The target is the protein with UniProt accession A7TQS6: MNEDGSVCNKILIAFQDNDQIANLKESVLGEVFRLDKANTNHDENIIKGLTWSTKYYEVRYDLYVDTFDDFEEWCKDLISSEYDDLREVLSGIIVIDSYTMEKDKIDQNKLLGQLGSVLQDKFFVFMNTNKDISQDVIDELNDDNSMQLTSDSGNSVEIINYHNVSNLKLNQYNEKIGFERVREIIDTCEWSGGHRVQTVEAKADSTDVDLESVFNRLKEARLKYLEIEDEDEREQFALEISNEFAEFLQ

The starting design is a helical minibinder of 100 residues: MSTEELLEELQRLWEEARSLDDPEKFRELLERMLELAQEAMELAENTEDPELREEFREAMEGLISEIQFAIDAVDNGDLMRARDYLMWIALLMEIYEDLF

The two are predicted to dock like this:
């Protein structure tokens, strides 16, 4: 429970049950959540008391690990009104499954759109394990964003390739891909609370920038962000701050 | 039992169940949890505030449903799915803690 009485931050990650699930769990939990020791307890469904740290803030969260056989059935349950309370406490969801282009393509995209509409300000990542879907196709799917995702602030449904078959670091738009993109989404998500501004103590060897001044500016920005009640003003402020400090994002 | 005592017992049974490998004992604990959730729902009738009474009833109906799904999974021999439902039960108990 957060100090203000709200439920602690939570992320749901769900894996399609297949003969690679142990390897997928080890890889994704390790690369995204840096849980190297999680591989010794791959059957653990709940991992409490984790810390998400960036250069700018720190939050506490719990990780919930689910398994499913069929994405369509799992997704329909999650969308249903019976799971409204469960969805409300999540900061976001990551699903690991094979994306299919051929069969029921309308149904799968429709489900992702419906999920996006009920998640509102929470992230949703579909990590695609299908090696036959190129990064260009993924980029086009994400650009299409034709379901309920356009113009809704704070809502993001994104498909990300698990495999990097082409050994690229960036897509055609110079955007991060793979695990780095997943971590970027979590870095910028709408946490429910419990933020702690992280102090940057060491001077950066590779920069001439006064890091103490940058940290103080970021701290002020975070505090002002939290004080803004109007959602439109808050989003505008976040955009302005992101542009101001873009050279420090790596 | 008071509702607070019911929640504490539900949490204790949940902790015991998550560590069990024996399907028969696992099922027994789930059935006991079902009984406690049903007792909690019956106690909702004693809540004086009508809004709180309805909120508690709906919460217990959700909890009972998830416990029944877990029992059904055990009966179908799908212990992994039953443990996934047990995860959802834990989340529901956390969400509804303040109602007890």
């Amino acid at each position: 429970m957060n100090e203000d009485g709200s439920v602690c931050n939570k992320i749901l990650i769900a894996f399609q049950d297949n003969d690679q699930i142990a390897n997928l769990k080890e890889s994704v939990l390790g690369e995204v959540f840096r849980l190297d020791k999680a591989n010794t307890n791959h059957d653990e469904n709940i991992i409490k008391g984790l810390t998400w740290s960036t250069k700018y803030y720190e939050v506490r969260y719990d990780l919930y690990v689910d398994t499913f056989d069929d994405f369509e059935e799992w997704c329909k349950d999650l969308i249903s009104s019976e799971y409204d309370d469960l969805r409300e406490v999540l900061s976001g969801i990551i699903v690991i499954d094979s994306y299919t282009m051929e069969k029921d393509k309308i149904d799968q995209n429709k489900l992702l759109g419906q999920l996006g509409s009920v998640l509102q300000d929470k992230f949703f990542v579909f990590m695609n394990t299908n090696k036959d879907i190129s990064q260009d196709v993924i980029d086009e799917l994400n650009d299409d964003n034709s379901m309920q995702l356009t113009s809704d602030s704070g809502n993001s449904v994104e498909i990300i390739n698990y495999h990097n078959v082409s050994n690229l670091k960036l897509n055609q738009y110079n955007e991060k891909i793979g695990f780095e993109r997943v971590r970027e989404i979590i870095d910028t998500c709408e946490w429910s609370g419990g933020h702690r501004v992280q102090t940057v103590e060491a001077k950066a060897d590779s920069t001439d920038v006064d890091l103490e001044s940058v940290f103080n500016r970021l701290k002020e920005a975070r505090l002002k962000y939290l004080e803004i009640e109007d959602e439109d003003e808050r989003e505008q402020f976040a955009l302005e701050i992101s542009n101001e400090f873009a050279e420090f994002l790596q | 039992m008071s509702t607070e005592e019911l929640l504490e017992e539900l949490q204790r049974l949940w902790e015991e169940a998550r560590s069990l490998d024996d399907p028969e004992k696992f099922r027994e604990l789930l059935e006991r949890m079902l009984e406690l959730a049903q007792e909690a729902m019956e106690l909702a009738e004693n809540t004086e505030d009508p809004e709180l009474r309805e909120e508690f009833r709906e919460a217990m109906e959700g909890l009972i449903s998830e416990i029944q799904f877990a029992i059904d999974a055990v009966d179908n021999g799908d212990l992994m799915r039953a443990r996934d439902y047990l995860m959802w039960i834990a989340l529901l108990m956390e969400i509804y803690e303040d109602l007890f």

The site combines three kinds of target surface: strands carrying K10, L12, Y64 and D66, a loop running through E44, N45, I46 and K48, and a helical stretch presenting E82, Y83, D85, L86 and V89. Hydrophobic side chains thus lie among many acidic ones. All structures and binding effects described here come from computation rather than measurement.

The binder meets this site mainly through helix 4, where M87, W88, L91, L92 and I95 make nonpolar contacts and E94 pairs with target K10 and K48. Helix 1 reaches the target's loop, and helix 3 touches target Y83. Each candidate is made from the current lead, the best design so far, and compared with it.

The first candidate carries F69R, on helix 3, and is predicted to bind more tightly than the starting design. The phenylalanine has no lasting contact with the target, whereas the arginine forms a salt bridge with target E82 and a hydrogen bond to target Y83. A long, positive side chain probably helps by reaching an acid that the ring leaves unused. F69R is carried forward.

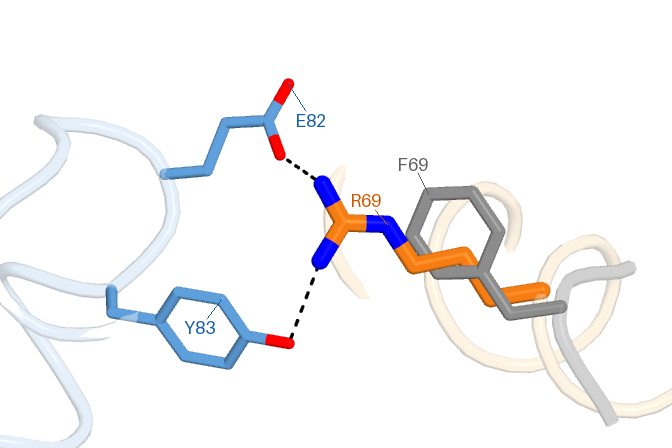
F69R is shown with the old side chain in gray, the new one in orange and target E82 and Y83 in blue. Dashes in these pictures mark polar contacts in a single prediction; some don't hold up in repeat predictions, and the text doesn't count them.

Together, M87Y and A90Q render the binder far less potent in the prediction. In the current lead, M87 nestles among target N45, I46, Y64, V65 and D66, while A90 only grazes target I46. The candidate cannot be placed reliably on the target, so there are no new contacts to interpret. A rigid ring may fit poorly where methionine can bend, but either edit could be responsible, and neither is kept.

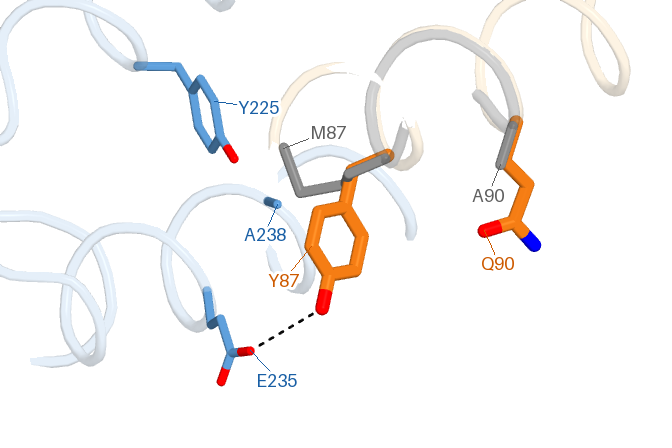
M87Y and A90Q are shown near target Y225, E235 and A238, with the old binder laid onto the new pose.

Where A90L and E97I are made, predicted affinity falls steeply. Both sit on helix 4 and start with little contact: A90 brushes target I46, and E97 brushes target M1. No dependable binding arrangement emerges for the candidate, and such faint original contacts do not explain the loss. The current lead stays.

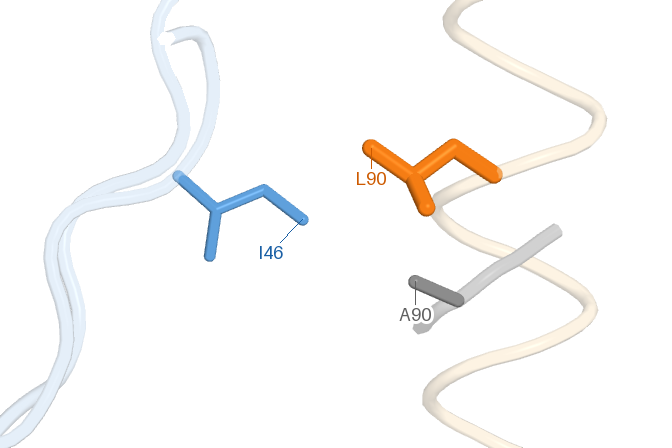
A90L is shown beside target I46.

Next comes I95E, and modelled affinity is much worse. Binder I95, on helix 4, rests against target L86 and V89, and with glutamate there the position of the binder becomes uncertain. The likely cost is that of pressing a charge, which prefers water, against hydrocarbon side chains. Isoleucine is retained.

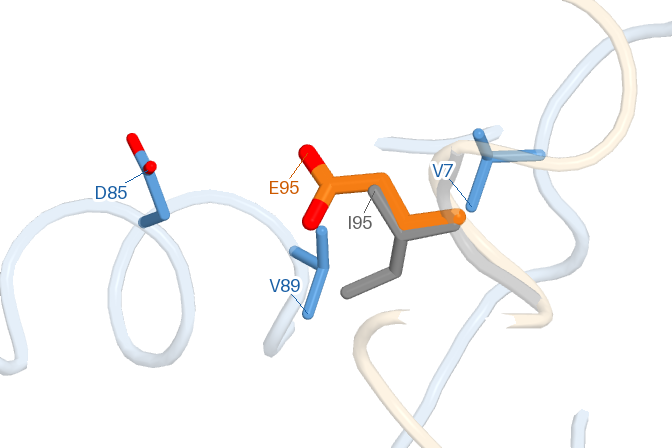
I95E is shown with target V7, D85 and V89, the old binder overlaid on the new pose.

M80R and A90E, applied together to helix 4, yield a tighter predicted binder. M80 hardly reaches target D17 and T67, but R80 forms salt bridges with target D17 and D69 and a hydrogen bond to T67. E90 extends well beyond the old alanine, lying against target I46 and Y64, hydrogen bonding to that tyrosine and pairing with target K48. Each new charge finds an opposite one, so both may contribute. Both edits join the current lead.

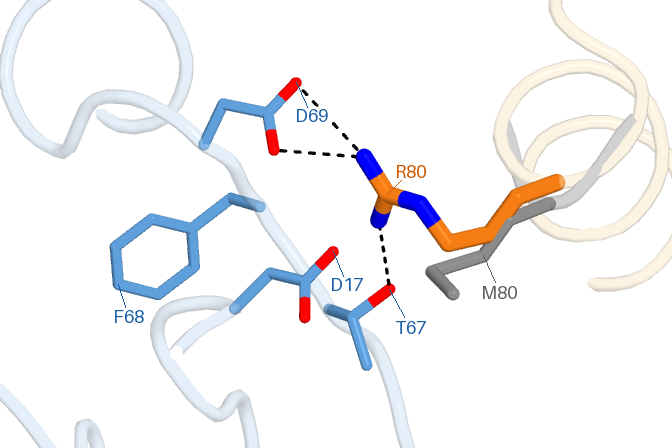
M80R is shown among target D17, T67, F68 and D69.

The E94M candidate is expected to bind far more loosely than the current lead. Binder E94, on helix 4, forms salt bridges with target K10 and K48 and a hydrogen bond to target Y64, although it also lies near the acidic target D62. Methionine leaves no trustworthy pose. The lysine pairings apparently matter much more than any repulsion from D62, and E94 stays.

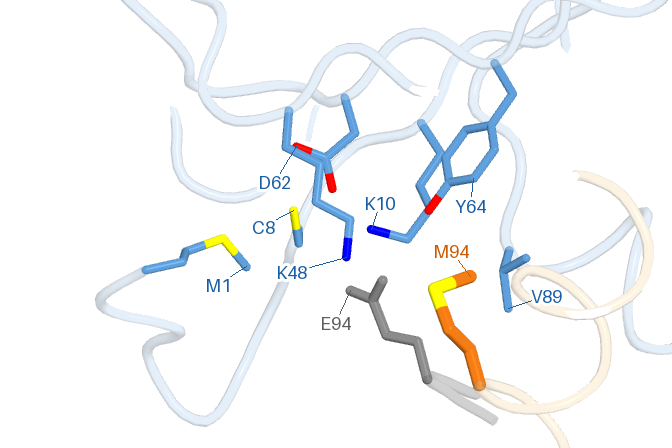
E94M is shown with target residues including K10, K48, D62 and Y64.

M87F alone makes the binder much less potent, as computed. The methionine's contacts span the target's loop at N45 and I46 and its strand from Y64 to D66, while the phenylalanine version has no well-defined placement. Since both side chains are hydrophobic, shape and flexibility are the probable difference. The edit is dropped.

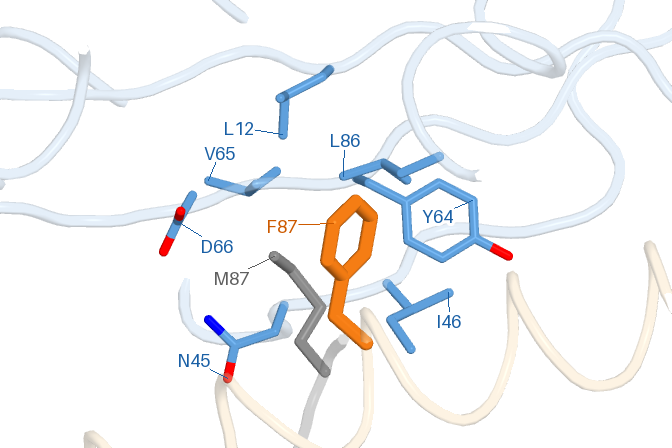
M87F is shown with target residues including N45, I46, Y64 and D66.

With D84R on helix 4, predicted affinity climbs. The aspartate hydrogen bonds to target T67 but sits close to another negative charge, target D66. Arginine lies along D66, forms a salt bridge with it and hydrogen bonds to the T67 backbone. Nearby, binder R81 gains a salt bridge with target E73. Relief of the repulsion is a plausible reason for the gain, and this candidate becomes the current lead.

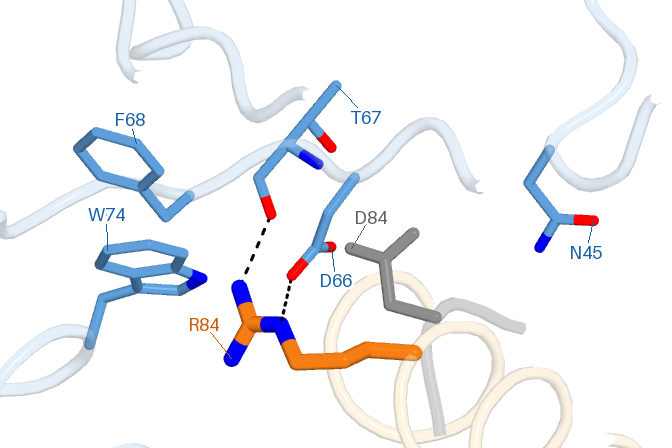
D84R is shown with target N45, D66, T67, F68 and W74.

The next edit is L91Q, and computed affinity worsens sharply. Binder L91 sits in the middle of helix 4's contact face, touching target K10, Y64, L86 and V89. The glutamine version cannot be positioned with confidence. Although similar in size to leucine, glutamine brings a polar amide that probably suits these largely nonpolar surroundings poorly. L91 remains.

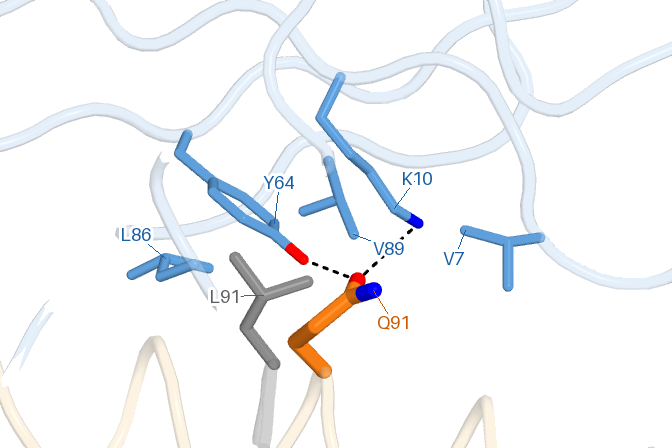
L91Q is shown amid target V7, K10, Y64, L86 and V89.

Applying L92Y to the neighboring position yields a far looser binder in the model. Leucine contacts target L86, whereas tyrosine meets target M1 and D85 and hydrogen bonds to the latter. The binder shifts, and its E66 and R69 lose their hydrogen bonds to target Y83. The larger ring seems to make its new contacts at the expense of the overall fit, so it is not carried forward.

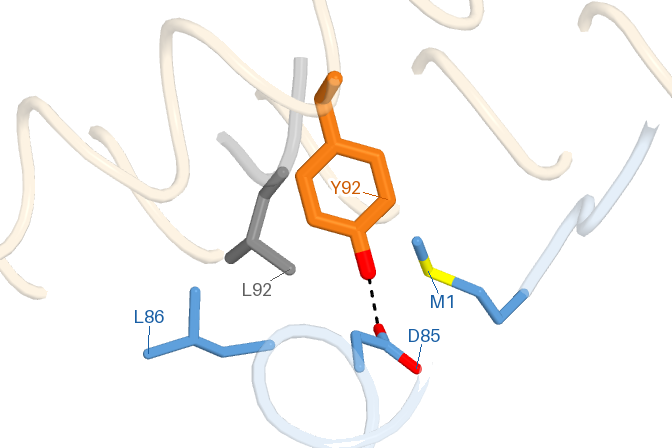
L92Y is shown with target M1, D85 and L86.

A candidate combining R18H and E90V is predicted to be much weaker than the current lead. On helix 1, R18 only skims the target's loop, and histidine finds a hydrogen bond to the backbone of target D43. Valine at 90 still touches target I46 but gives up the links to target K48 and Y64. Binder R84 also loses its salt bridge with target D66. These polar losses could explain the result, though the edits are not separated. Neither is kept.

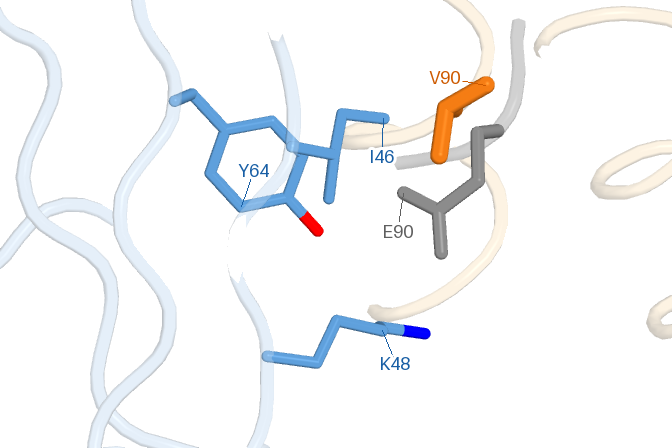
E90V is shown with target I46, K48 and Y64.

W88M with D98Y renders the binder less potent in the prediction. On helix 4, W88 covers target L12, Y83 and L86, and the smaller methionine no longer reaches L12. D98 has only a glancing contact with target G5, and tyrosine finds no steady partner. Helix 3 also loses contacts with target Y83. Reduced coverage at 88 is a reasonable but unproven explanation, and the current lead stands.

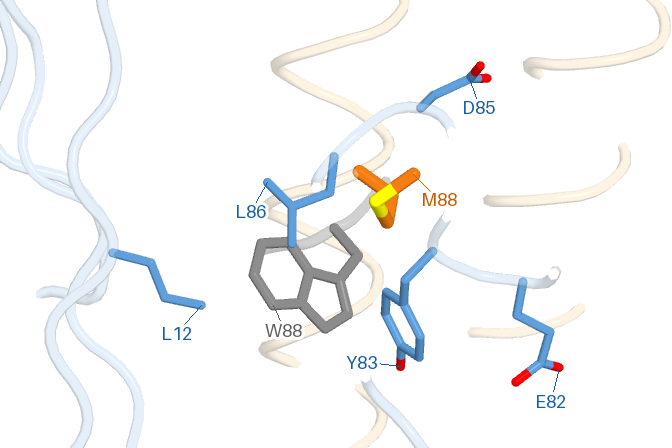
W88M is shown with target L12, E82, Y83, D85 and L86.

Where R18Y and S65K are made, modelled affinity edges upward. In place of the arginine's marginal contact, Y18 lies against target E44 and hydrogen bonds both to it and to the backbone of target N45 and I46. On helix 3, K65 reaches target E82 for a salt bridge, where serine had no stable contact. Either edit could supply the slight gain, and both are carried forward.

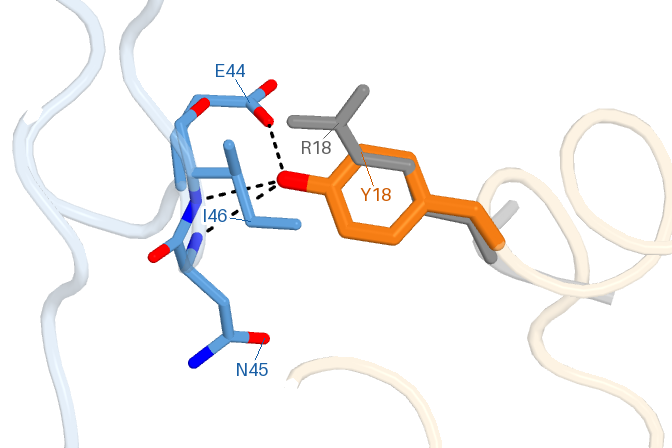
R18Y is shown beside target E44, N45 and I46.

G62K and R83T follow, and predicted affinity is about the same. Lysine on helix 3 adds a salt bridge with target D85 that glycine cannot make, while binder position 83 only brushes target N45 before and after. An added salt bridge need not bring a net gain, perhaps because both charges already interact well with water. The current lead is unchanged.

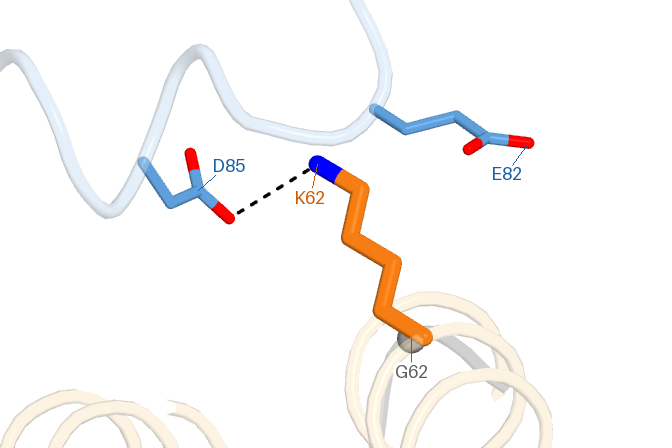
G62K is shown with target E82 and D85.

R84Y, applied to the current lead, yields a much looser predicted binder. Tyrosine contacts target N45, D66 and T67 and hydrogen bonds to T67, but the salt bridge with D66 is gone. Binder Y18 also loses its hydrogen bonds to target E44 and the loop backbone, while gaining one to target N45. The bulky ring may therefore disturb the adjoining loop contacts as well as removing a charge. R84 is retained.

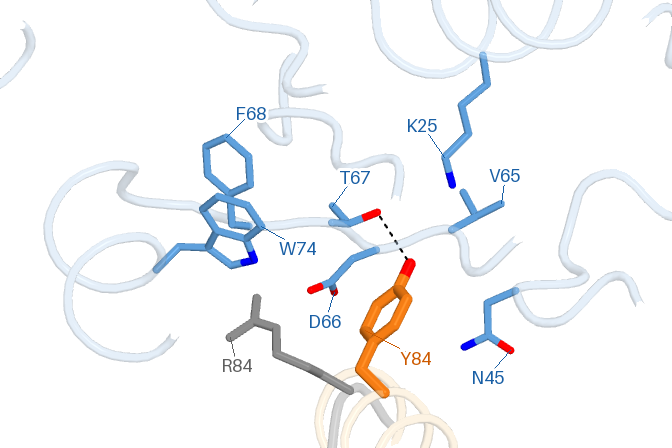
R84Y is shown with target residues including N45, D66 and T67.

The candidate with G62R and E66F, both on helix 3, is expected to bind slightly more tightly than the current lead. Where glycine had no steady partner, R62 pairs with target D85, leans on target E82 and hydrogen bonds to the E82 backbone. F66 gives up the glutamate's hydrogen bond to target Y83 but lies against both Y83 and target L86. Trading an acid for a ring plausibly suits this nonpolar patch bordered by acids, although the credit cannot be divided. Both edits are kept.

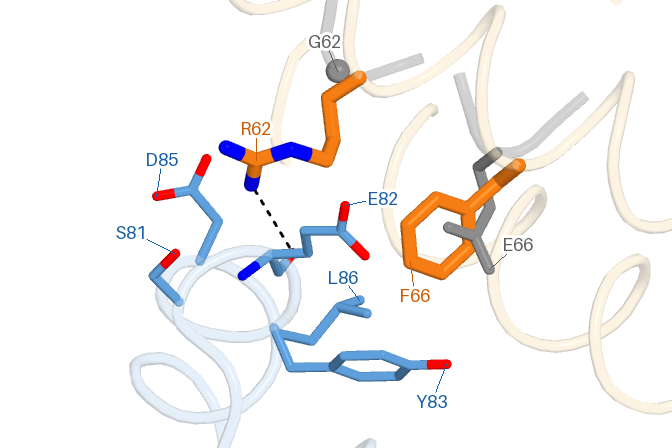
G62R and E66F are shown with target S81, E82, Y83, D85 and L86.

K65Y leaves the binder about as potent as before, by prediction. Lysine both touches target E82 and forms a salt bridge with it, while tyrosine keeps only the contact. Binder R69 also loses its bridge to E82, but binder R62 gains a hydrogen bond to the backbone of target S81, and binder F66 now touches E82. These changes may roughly cancel, and K65 stays.

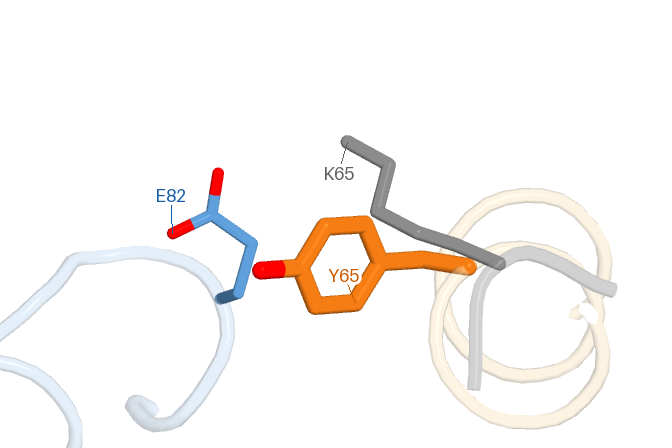
K65Y is shown next to target E82.

When M87Y and W88D are made together, computed affinity drops a long way. Y87 hydrogen bonds to target D66 but lacks the methionine's contact with target N45. D88 still touches target Y83 and L86 and hydrogen bonds to Y83, yet it loses target L12. Binder Y18 also loses much of its hold on the loop. A ring at 87 and a charge in the nonpolar setting of 88 may both be costly, and neither is adopted.

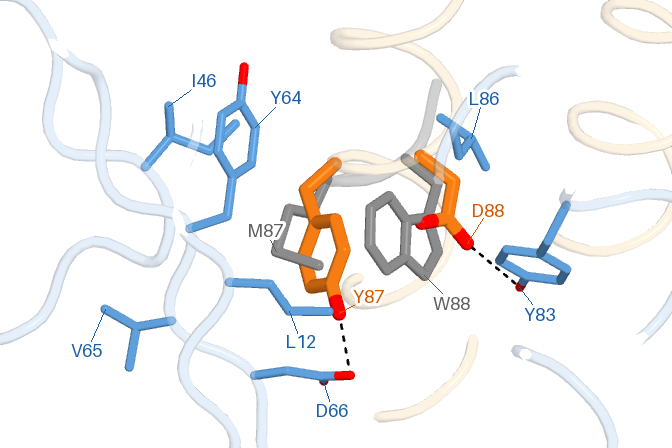
M87Y and W88D are shown with target residues including L12, I46, Y64, D66, Y83 and L86.

K65Y is then paired with R84N, and predicted affinity is roughly maintained. Y65 again touches target E82 without a salt bridge. N84 replaces the arginine's charge pairing with hydrogen bonds to target N45, D66 and T67. Because K65Y alone changes little, asparagine appears to be an adequate substitute at 84, suggesting that a positive charge is not essential there. The current lead is retained.

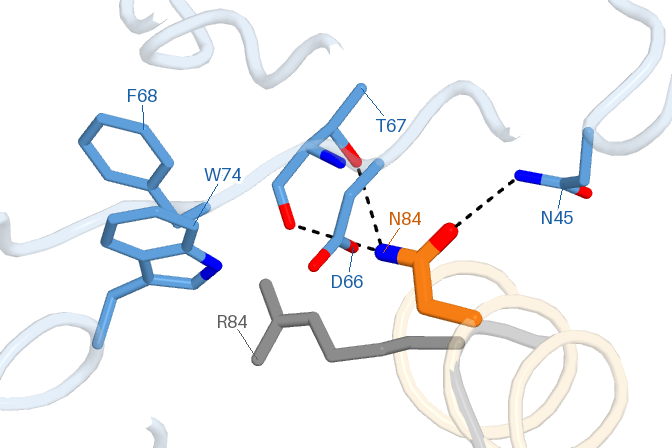
R84N is shown with target N45, D66, T67, F68 and W74.

The best design overall carries R18Y, G62R, S65K, E66F, F69R, M80R, D84R and A90E. It is predicted to bind far better than the start, with a confidently modelled interface.

Its sequence is: MSTEELLEELQRLWEEAYSLDDPEKFRELLERMLELAQEAMELAENTEDPELREEFREAMERLIKFIQRAIDAVDNGDLRRARRYLMWIELLMEIYEDLF

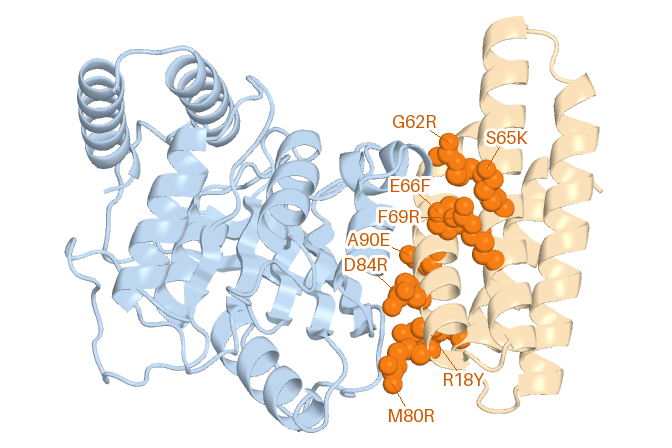
The whole final complex is shown with the target in pale blue, the binder in pale orange and the side chains that differ from the start as orange spheres.

For this target, the predictions favor a closely fitted hydrophobic face on binder helix 4. That means flexible methionine at 87 between the target's loop and strand, tryptophan at 88 reaching target L12, and aliphatic side chains at 91, 92 and 95 around target L86. The evidence for 88 comes only from paired edits.

Around that face, they favor complementary polar groups. Binder E94 pairs with target K10 and K48, and glutamate at 90 appears to support it. Arginine at binder position 69 suits target E82, and position 84 takes arginine, or apparently asparagine, opposite target D66. Arginine at 80, facing target D17 and D69, is favored in combination with E90. Binder Y18, R62, K65 and F66 accompany smaller predicted gains, and position 65 also tolerates tyrosine.

The predictions argue against aromatic rings at binder positions 84, 87 and 92, polar or charged replacements at 91 and 95, an acid facing target D66, and removal of the acid at 94. They favor adding contacts at the rim of the site while leaving the fit of its center intact.